# Tuning a nanobody against a bacterial SnoaL-like protein

An arginine on one of the target's helices sits at the heart of this binding site, offering a positive charge, hydrogen-bond donors and a long flank for other side chains to lean on. The target is a bacterial SnoaL-like domain-containing protein, and the binder is a nanobody of 120 residues. All structures and outcomes here are computed, and none comes from an experiment.

Target sequence: MTDAFPLPTRPEDIIPSLVDRFNSGDVRNQMALYAPDAVFVANDGRVITDHEEIASIIGRDIKLGLPLKTNVRHVFVGGDTAQIIVDWSIEGKGPDGKEIRLGGSACDIARRGADGFWRYIIDNNQGTAVRQPA

Starting nanobody: EVQLAESGGGLVEPGGSLRLSCAASGRDFDLYDTGWGRQAPGKQRELVATIYWLGVTKYVDSVKGRFTISRDNAKNTVYLQMNSLKPEDTAVYYCNARYGLISRNYEESWGQGTQVTVSS

Here is the predicted structure of the unmutated complex.
């Protein structure tokens, strides 16, 4: 099956795939990179398991219409697990004309499935940042 | 910050129907995930229906097929249509709104609640 966003077969392909999917403007393309048991770590430290809630969060950032840019620092692989250290940013003028500067240094975890494809398991987009509940 | 006001509660016989409304105020309400929770006496509050910003709806099993959540973004209003009501549905019903971004703190708001009583 030919797909505009094929699932990655190598761990170094994960972040490029994420970037292309985010920049497509349709959050469902990005959500397809998530394993069914994947989680998203919110800035207040809450671990979000509801994929529709994750889609809502990411989709709001996509709606800004600004490109996601990344700089992959490391991809560490142990067996079927990858730890990805990546700097990311979303910057520019938003829909209301105001400057937007979003970003972080993520520490994400991906897993190679039985089908040979790599998918996100933990989206920890702020990495080692201290999270303090409000 | 979004503020929420529920209405439409009341006393109804088993098998009856009620429609709850939640009026929201605040900027960008159409970008929130919204829902309804309920709390029976002595129980923990539980979220029973959600309509996400992107239009997907979810329900707990105990209300599937009987409750329908909907929203009207032009009116900043969320609705819960409750049909085939049972005594077990008796609770205070609260409107819920949630908003988050990748790099910013998550925000959750609850309304003051409206009483629904199902009794003969």
């Amino acid at each position: 099956m030919t797909d505009a966003f094929p699932l990655p077969t190598r761990p170094e392909d994960i972040i490029p795939s994420l970037v292309d999917r985010f920049n497509s403007g349709d959050v469902r393309n990005q959500m397809a990179l998530y394993a069914p048991d994947a989680v998203f770590v919110a800035n207040d430290g809450r671990v979000i398991t509801d994929h529709e809630e994750i889609a809502s969060i990411i989709g709001r950032d996509i709606k800004l219409g600004l490109p996601l840019k990344t700089n992959v620092r490391h991809v560490f692989v142990g067996g079927d697990t990858a730890q990805i250290i990546v700097d990311w940013s979303i910057e520019g003028k938003g829909p209301d004309g105001k400057e937007i500067r979003l970003g972080g240094s993520a520490c994400d975890i991906a897993r190679r499935g039985a089908d040979g494809f790599w998918r996100y398991i933990i989206d920890n987009n702020q990495g080692t940042a201290v999270r303090q509940p409000a | 910050e979004v503020q929420l006001a529920e209405s439409g509660g009341g006393l109804v016989e088993p098998g009856g129907s009620l429609r709850l409304s939640c009026a929201a105020s605040g900027r960008d309400f159409d970008l929130y995930d919204t829902g309804w929770g309920r709390q029976a006496p002595g129980k923990q509050r539980e979220l029973v229906a959600t309509i996400y910003w992107l239009g997907v709806t979810k329900y707990v099993d105990s209300v599937k097929g009987r409750f329908t959540i909907s929203r009207d973004n032009a009116k900043n209003t969320v609705y819960l249509q409750m049909n085939s009501l049972k005594p077990e549905d008796t609770a205070v019903y609260y409107c819920n709104a949630r908003y988050g971004l990748i790099s910013r703190n998550y925000e959750e708001s609850w309304g003051q609640g409206t009483q629904v009583t199902v009794s003969s």

Numbering runs sequentially along each chain and follows no antibody scheme. The arginine is target R60, and all three of the nanobody's binding loops reach it. CDR2 also meets the acidic target residues D50, E52 and E53, while CDR3 extends toward the target's strands around W88. Each design makes one mutation in the working design, the best so far, and is compared with it.

## 1. R to H at position 98

Predicted affinity falls sharply. Binder R98, in CDR3, forms a salt bridge with target E53, and with histidine there the complex can no longer be modelled with confidence. Histidine is shorter and mostly uncharged, so it probably cannot replace arginine's reach and charge. R98 stays.

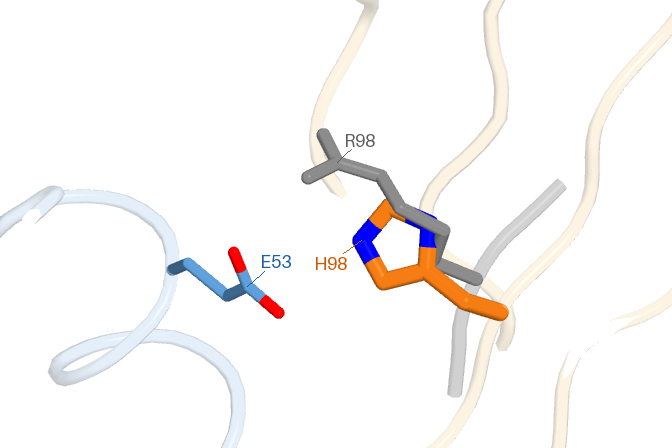
R to H at binder position 98 beside target E53, with the old side chain gray, the new one orange and target residues blue. Only one of the repeated predictions is pictured each time, with dashes for its possible hydrogen bonds; the discussion ignores those that don't recur across predictions.

## 2. L to T at position 101

This mutation is predicted to be beneficial. In CDR3, L101 lies against target R60 and D61, whereas threonine touches only R60. The lost contact does not explain the gain, but a small polar residue may suit these charged neighbours better than a greasy one. T101 enters the working design.

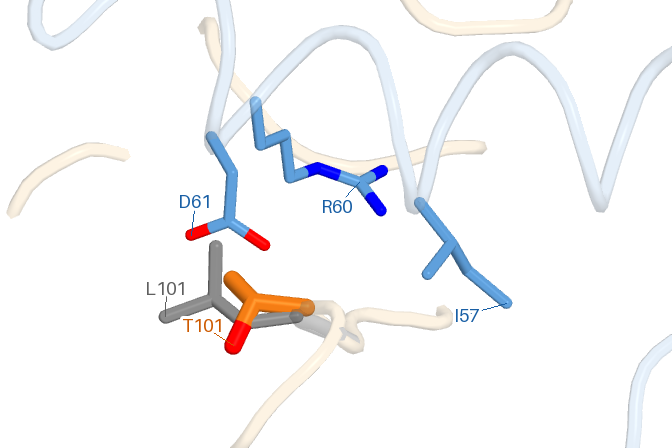
L to T at position 101, with target I57, R60 and D61.

## 3. K to N at position 58

Predicted affinity is essentially unchanged. Binder K58, in CDR2, makes a salt bridge with target D50, while asparagine holds no lasting contact. Exposed salt bridges often contribute little because water competes for both partners, which may be the case here. The working design keeps K58.

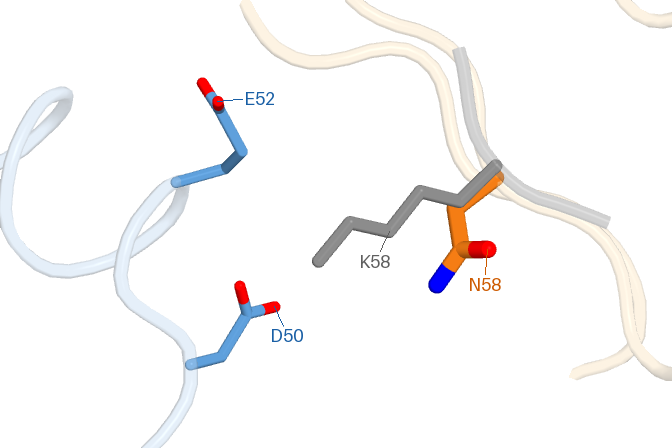
K to N at position 58, with target D50 and E52.

## 4. Y to F at position 99

The change is predicted to be neutral. Either ring at this CDR3 position rests against target R60, so the tyrosine hydroxyl appears to add little. Y99 is retained.

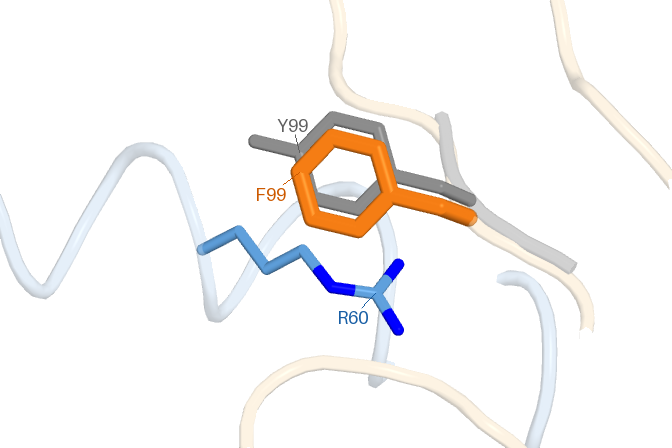
Y to F at position 99, with target R60.

## 5. Y to K at position 52

The result is a far poorer predicted binder. Binder Y52, in CDR2, hydrogen-bonds to target D50 and lies along the acidic patch that includes E52 and E53. The lysine variant yields no reliable model of the complex. A positive charge looks attractive here, but a flexible chain presumably cannot supply the ring's broad surface and well-placed hydroxyl. Y52 stays.

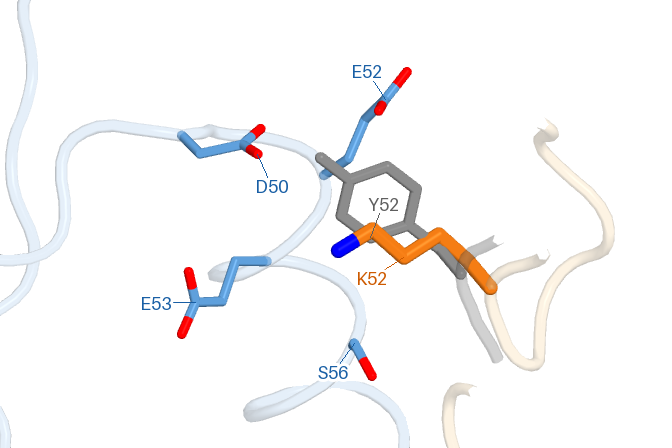
Y to K at position 52, with target D50, E52, E53 and S56.

## 6. G to L at position 100

This mutation is predicted to be deleterious. Binder G100, in CDR3, hydrogen-bonds through its backbone to target R60. Leucine keeps that bond and adds contact with target I48 and I57, while binder W53 gains hydrogen bonds to target S56. However, binder I102 loses target I58, and binder Y106 loses its hold on target E53. Fitting leucine in seems to cost its neighbours more than it returns, and G100 remains.

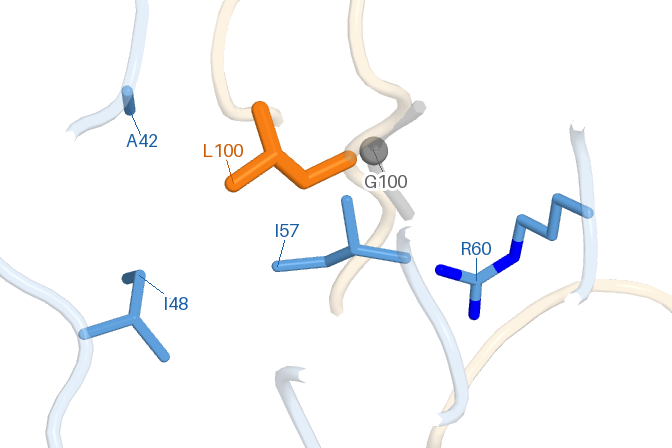
G to L at position 100, with target A42, I48, I57 and R60.

## 7. T to S at position 101

Predicted affinity holds level. Serine touches target R60 as threonine does, although binder I102 slips away from target N125. Threonine's methyl group appears dispensable, consistent with this position favoring a small polar residue. T101 is kept.

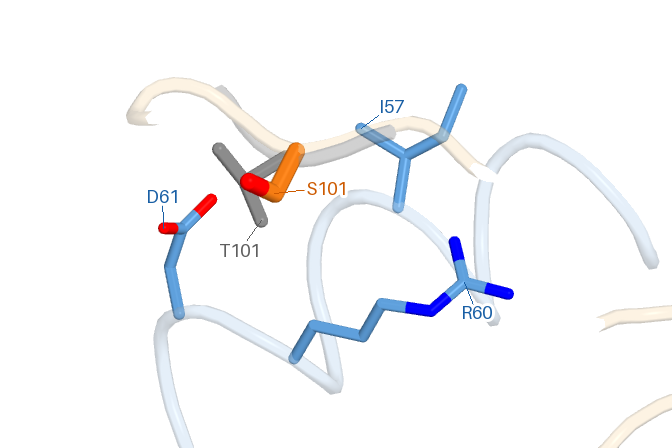
T to S at position 101, with target I57, R60 and D61.

## 8. G to I at position 100

Isoleucine is predicted to be neutral. It reaches target A42 and I57 but gives up glycine's backbone bond to R60, and binder N105 gains a hydrogen bond to target N43. Meanwhile binder L31, T101 and I102 lose contact with target K63, R60 and I58 respectively, and binder D33 comes close to the like-charged target E53.

A side chain can therefore fit here, with gains and losses that seem to cancel. The contacts do not clearly explain why isoleucine fares better than leucine. G100 stays.

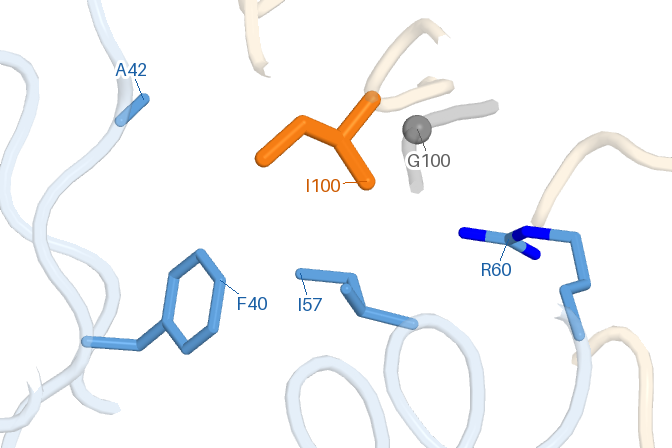
G to I at position 100, with target F40, A42, I57 and R60.

## 9. Y to F at position 32

The variant is neither a better nor a poorer predicted binder. This CDR1 residue only grazes target R60 with or without its hydroxyl, so little changes at the interface. The working design keeps Y32.

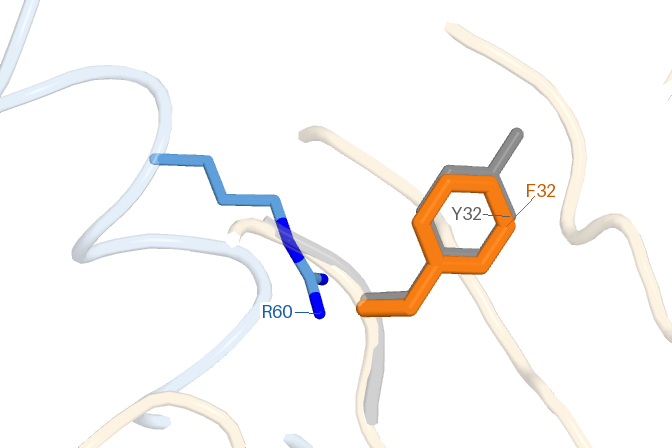
Y to F at position 32, with target R60.

## 10. Y to L at position 106

Predicted affinity rises. Binder Y106, in CDR3, lies against target R46 and E53 and hydrogen-bonds to E53. Leucine gives up E53 and settles among target A42, R46, I48 and I57, with a backbone hydrogen bond to R46. This largely nonpolar patch probably suits a branched aliphatic side chain better than a long ring with a polar tip. L106 is carried forward.

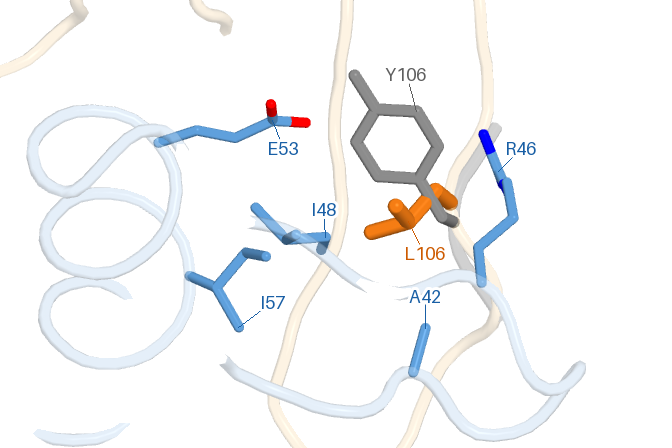
Y to L at position 106, with target A42, R46, I48, E53 and I57.

## 11. Y to F at position 99

With L106 now present, this swap is predicted to be neutral. Phenylalanine preserves the contact with target R60, while binder N105 loses some contact with target D44. The hydroxyl again seems unimportant, and Y99 remains.

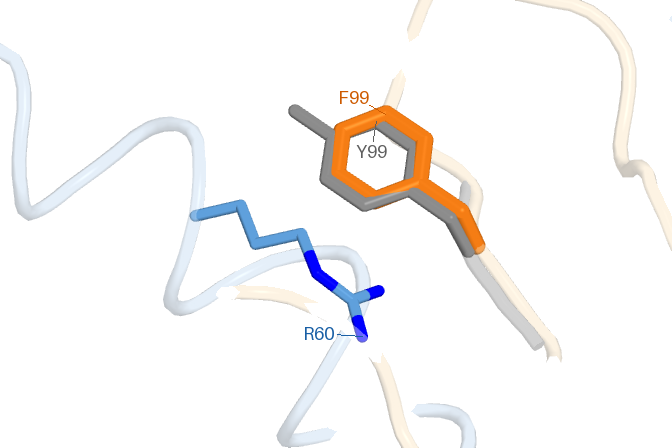
Y to F at position 99, with target R60.

## 12. W to D at position 53

Aspartate makes a poorer predicted binder. Binder W53, in CDR2, spreads across target S56, G59, R60 and K63 on the helix. Aspartate instead forms a hydrogen bond to S56 and a salt bridge with R60, while binder L31 and N105 lose packing against target K63 and D44 respectively. The polar bonds apparently cannot repay the loss of a broad ring, which can lie close to the helix where target G59 has no side chain. W53 stays.

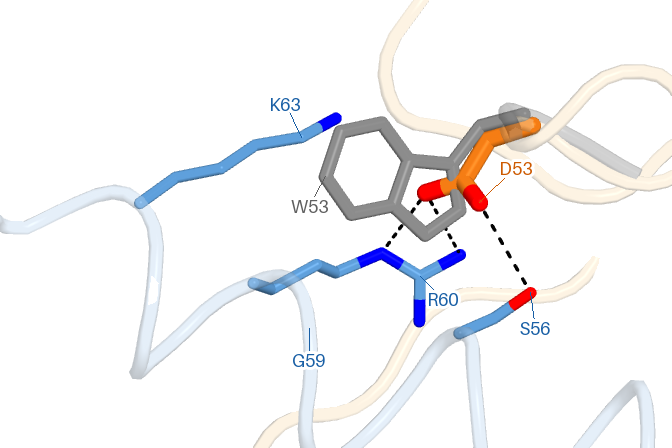
W to D at position 53, with target S56, G59, R60 and K63.

## 13. N to P at position 105

Predicted affinity stays about the same. Binder N105, in CDR3, touches target D44 and hydrogen-bonds to its backbone, whereas proline merely brushes target N43. Either the bond is worth little or proline's stiffness compensates for it. N105 is retained.

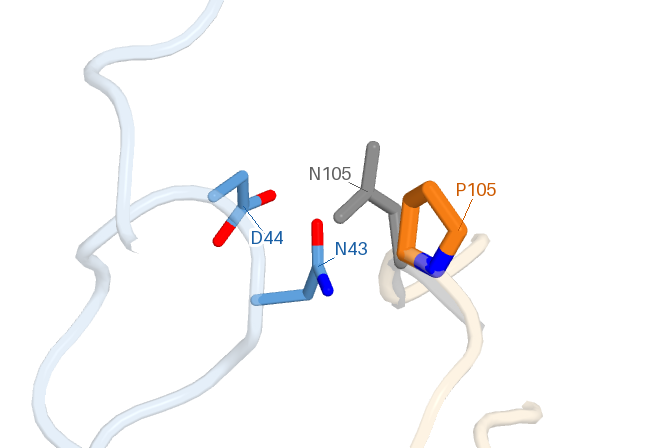
N to P at position 105, with target N43 and D44.

## 14. W to F at position 53

The mutation is predicted to be neutral. Phenylalanine covers the same target residues as tryptophan: S56, G59, R60 and K63. Set beside the aspartate result, this suggests that the helix favors a flat nonpolar face, and that a single ring is enough. The working design keeps W53.

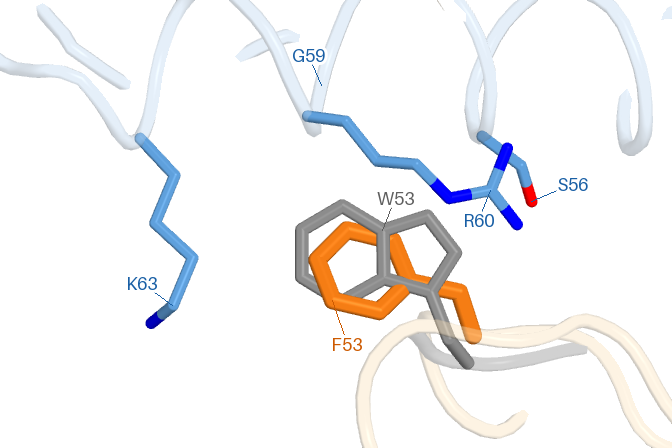
W to F at position 53, with target S56, G59, R60 and K63.

## 15. T to M at position 34

Methionine gives a better predicted binder. Neither residue at this CDR1 position makes lasting contact with the target, so the interface does not explain the gain. This side chain commonly points into a nanobody's core, where methionine might pack better and steady the loops. M34 joins the working design.

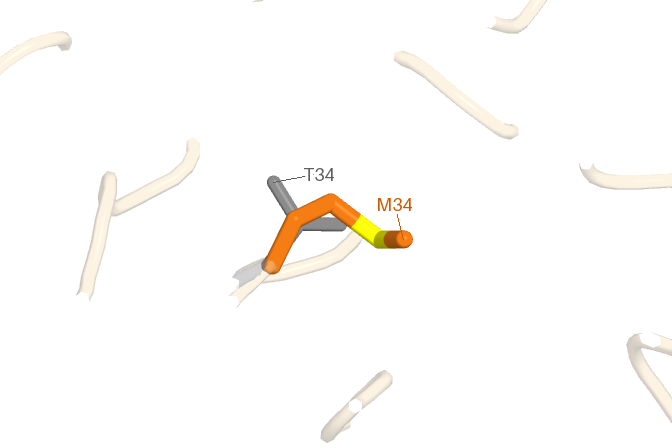
T to M at position 34, with no target residue near enough to be drawn.

## 16. G to L at position 100

In the presence of L106 and M34, predicted affinity falls. Leucine retains the backbone bond to target R60 and touches target I57, and binder W53 gains a hydrogen bond to target S56. Yet binder L54, N105 and L106 lose packing against target A55, D44 and A42 respectively. As in design 6, leucine appears to unsettle other contacts. G100 stays.

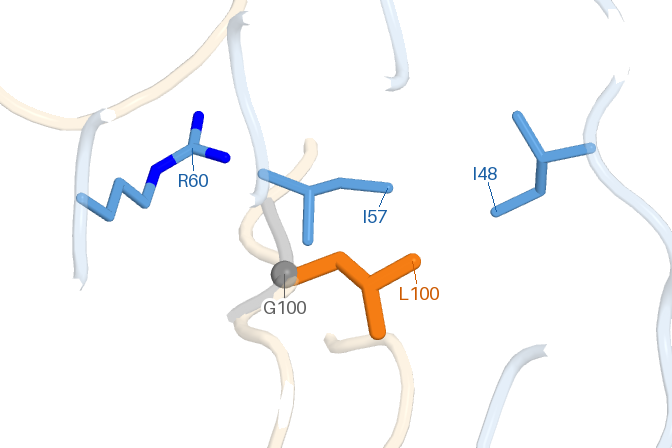
G to L at position 100, with target I48, I57 and R60.

## 17. I to L at position 102

This exchange is predicted to be neutral. Binder I102, in CDR3, nestles among target I58, D61, W88 and N125, with a backbone hydrogen bond to D61. Leucine keeps D61 and W88, trades I58 and N125 for F40, and adds a backbone bond to target N43. The pocket seems to accept either shape, and I102 is kept.

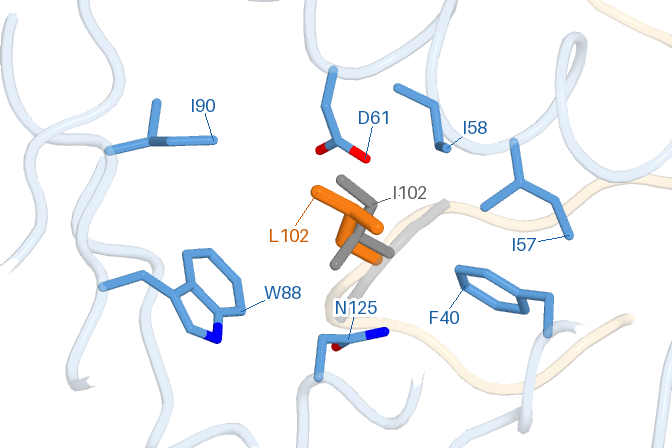
I to L at position 102, with target F40, I57, I58, D61, W88, I90 and N125.

## The resulting nanobody

The best design overall is number 15, which combines L to T at position 101, Y to L at position 106 and T to M at position 34. It is a far better predicted binder than the start, and its interface is modelled with confidence.

Final sequence: EVQLAESGGGLVEPGGSLRLSCAASGRDFDLYDMGWGRQAPGKQRELVATIYWLGVTKYVDSVKGRFTISRDNAKNTVYLQMNSLKPEDTAVYYCNARYGTISRNLEESWGQGTQVTVSS

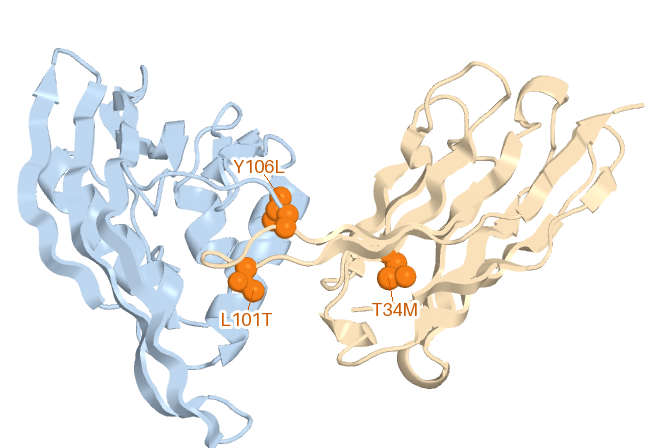
The whole final complex, with the target pale blue, the binder pale orange and side chains that differ from the start as orange spheres.

## What the target wants

The predictions favor a binder that surrounds target R60 and engages the patches on either side. At the acidic patch, they favor binder R98 paired with target E53, and binder Y52 lying over target E52 and E53 while bonding to D50. Along the helix, they favor an aromatic residue, W or F, at binder position 53. Binder L31 and D33 also hold R60 in the models, although neither is varied here.

In CDR3, the predictions favor a small polar residue at 101, leucine at 106 against target A42, I48 and I57, and either isoleucine or leucine at 102 beside target W88. Glycine suffices at 100, where isoleucine is tolerated. Away from the interface, methionine is preferred to threonine at 34. The hydroxyls of binder Y32 and Y99 and the polar bonds of K58 and N105 each appear optional.

The substitutions to avoid are histidine at 98, leucine at 100, lysine at 52 and aspartate at 53. The last two suggest that, on this target, a complementary charge is a poor trade for a well-seated ring.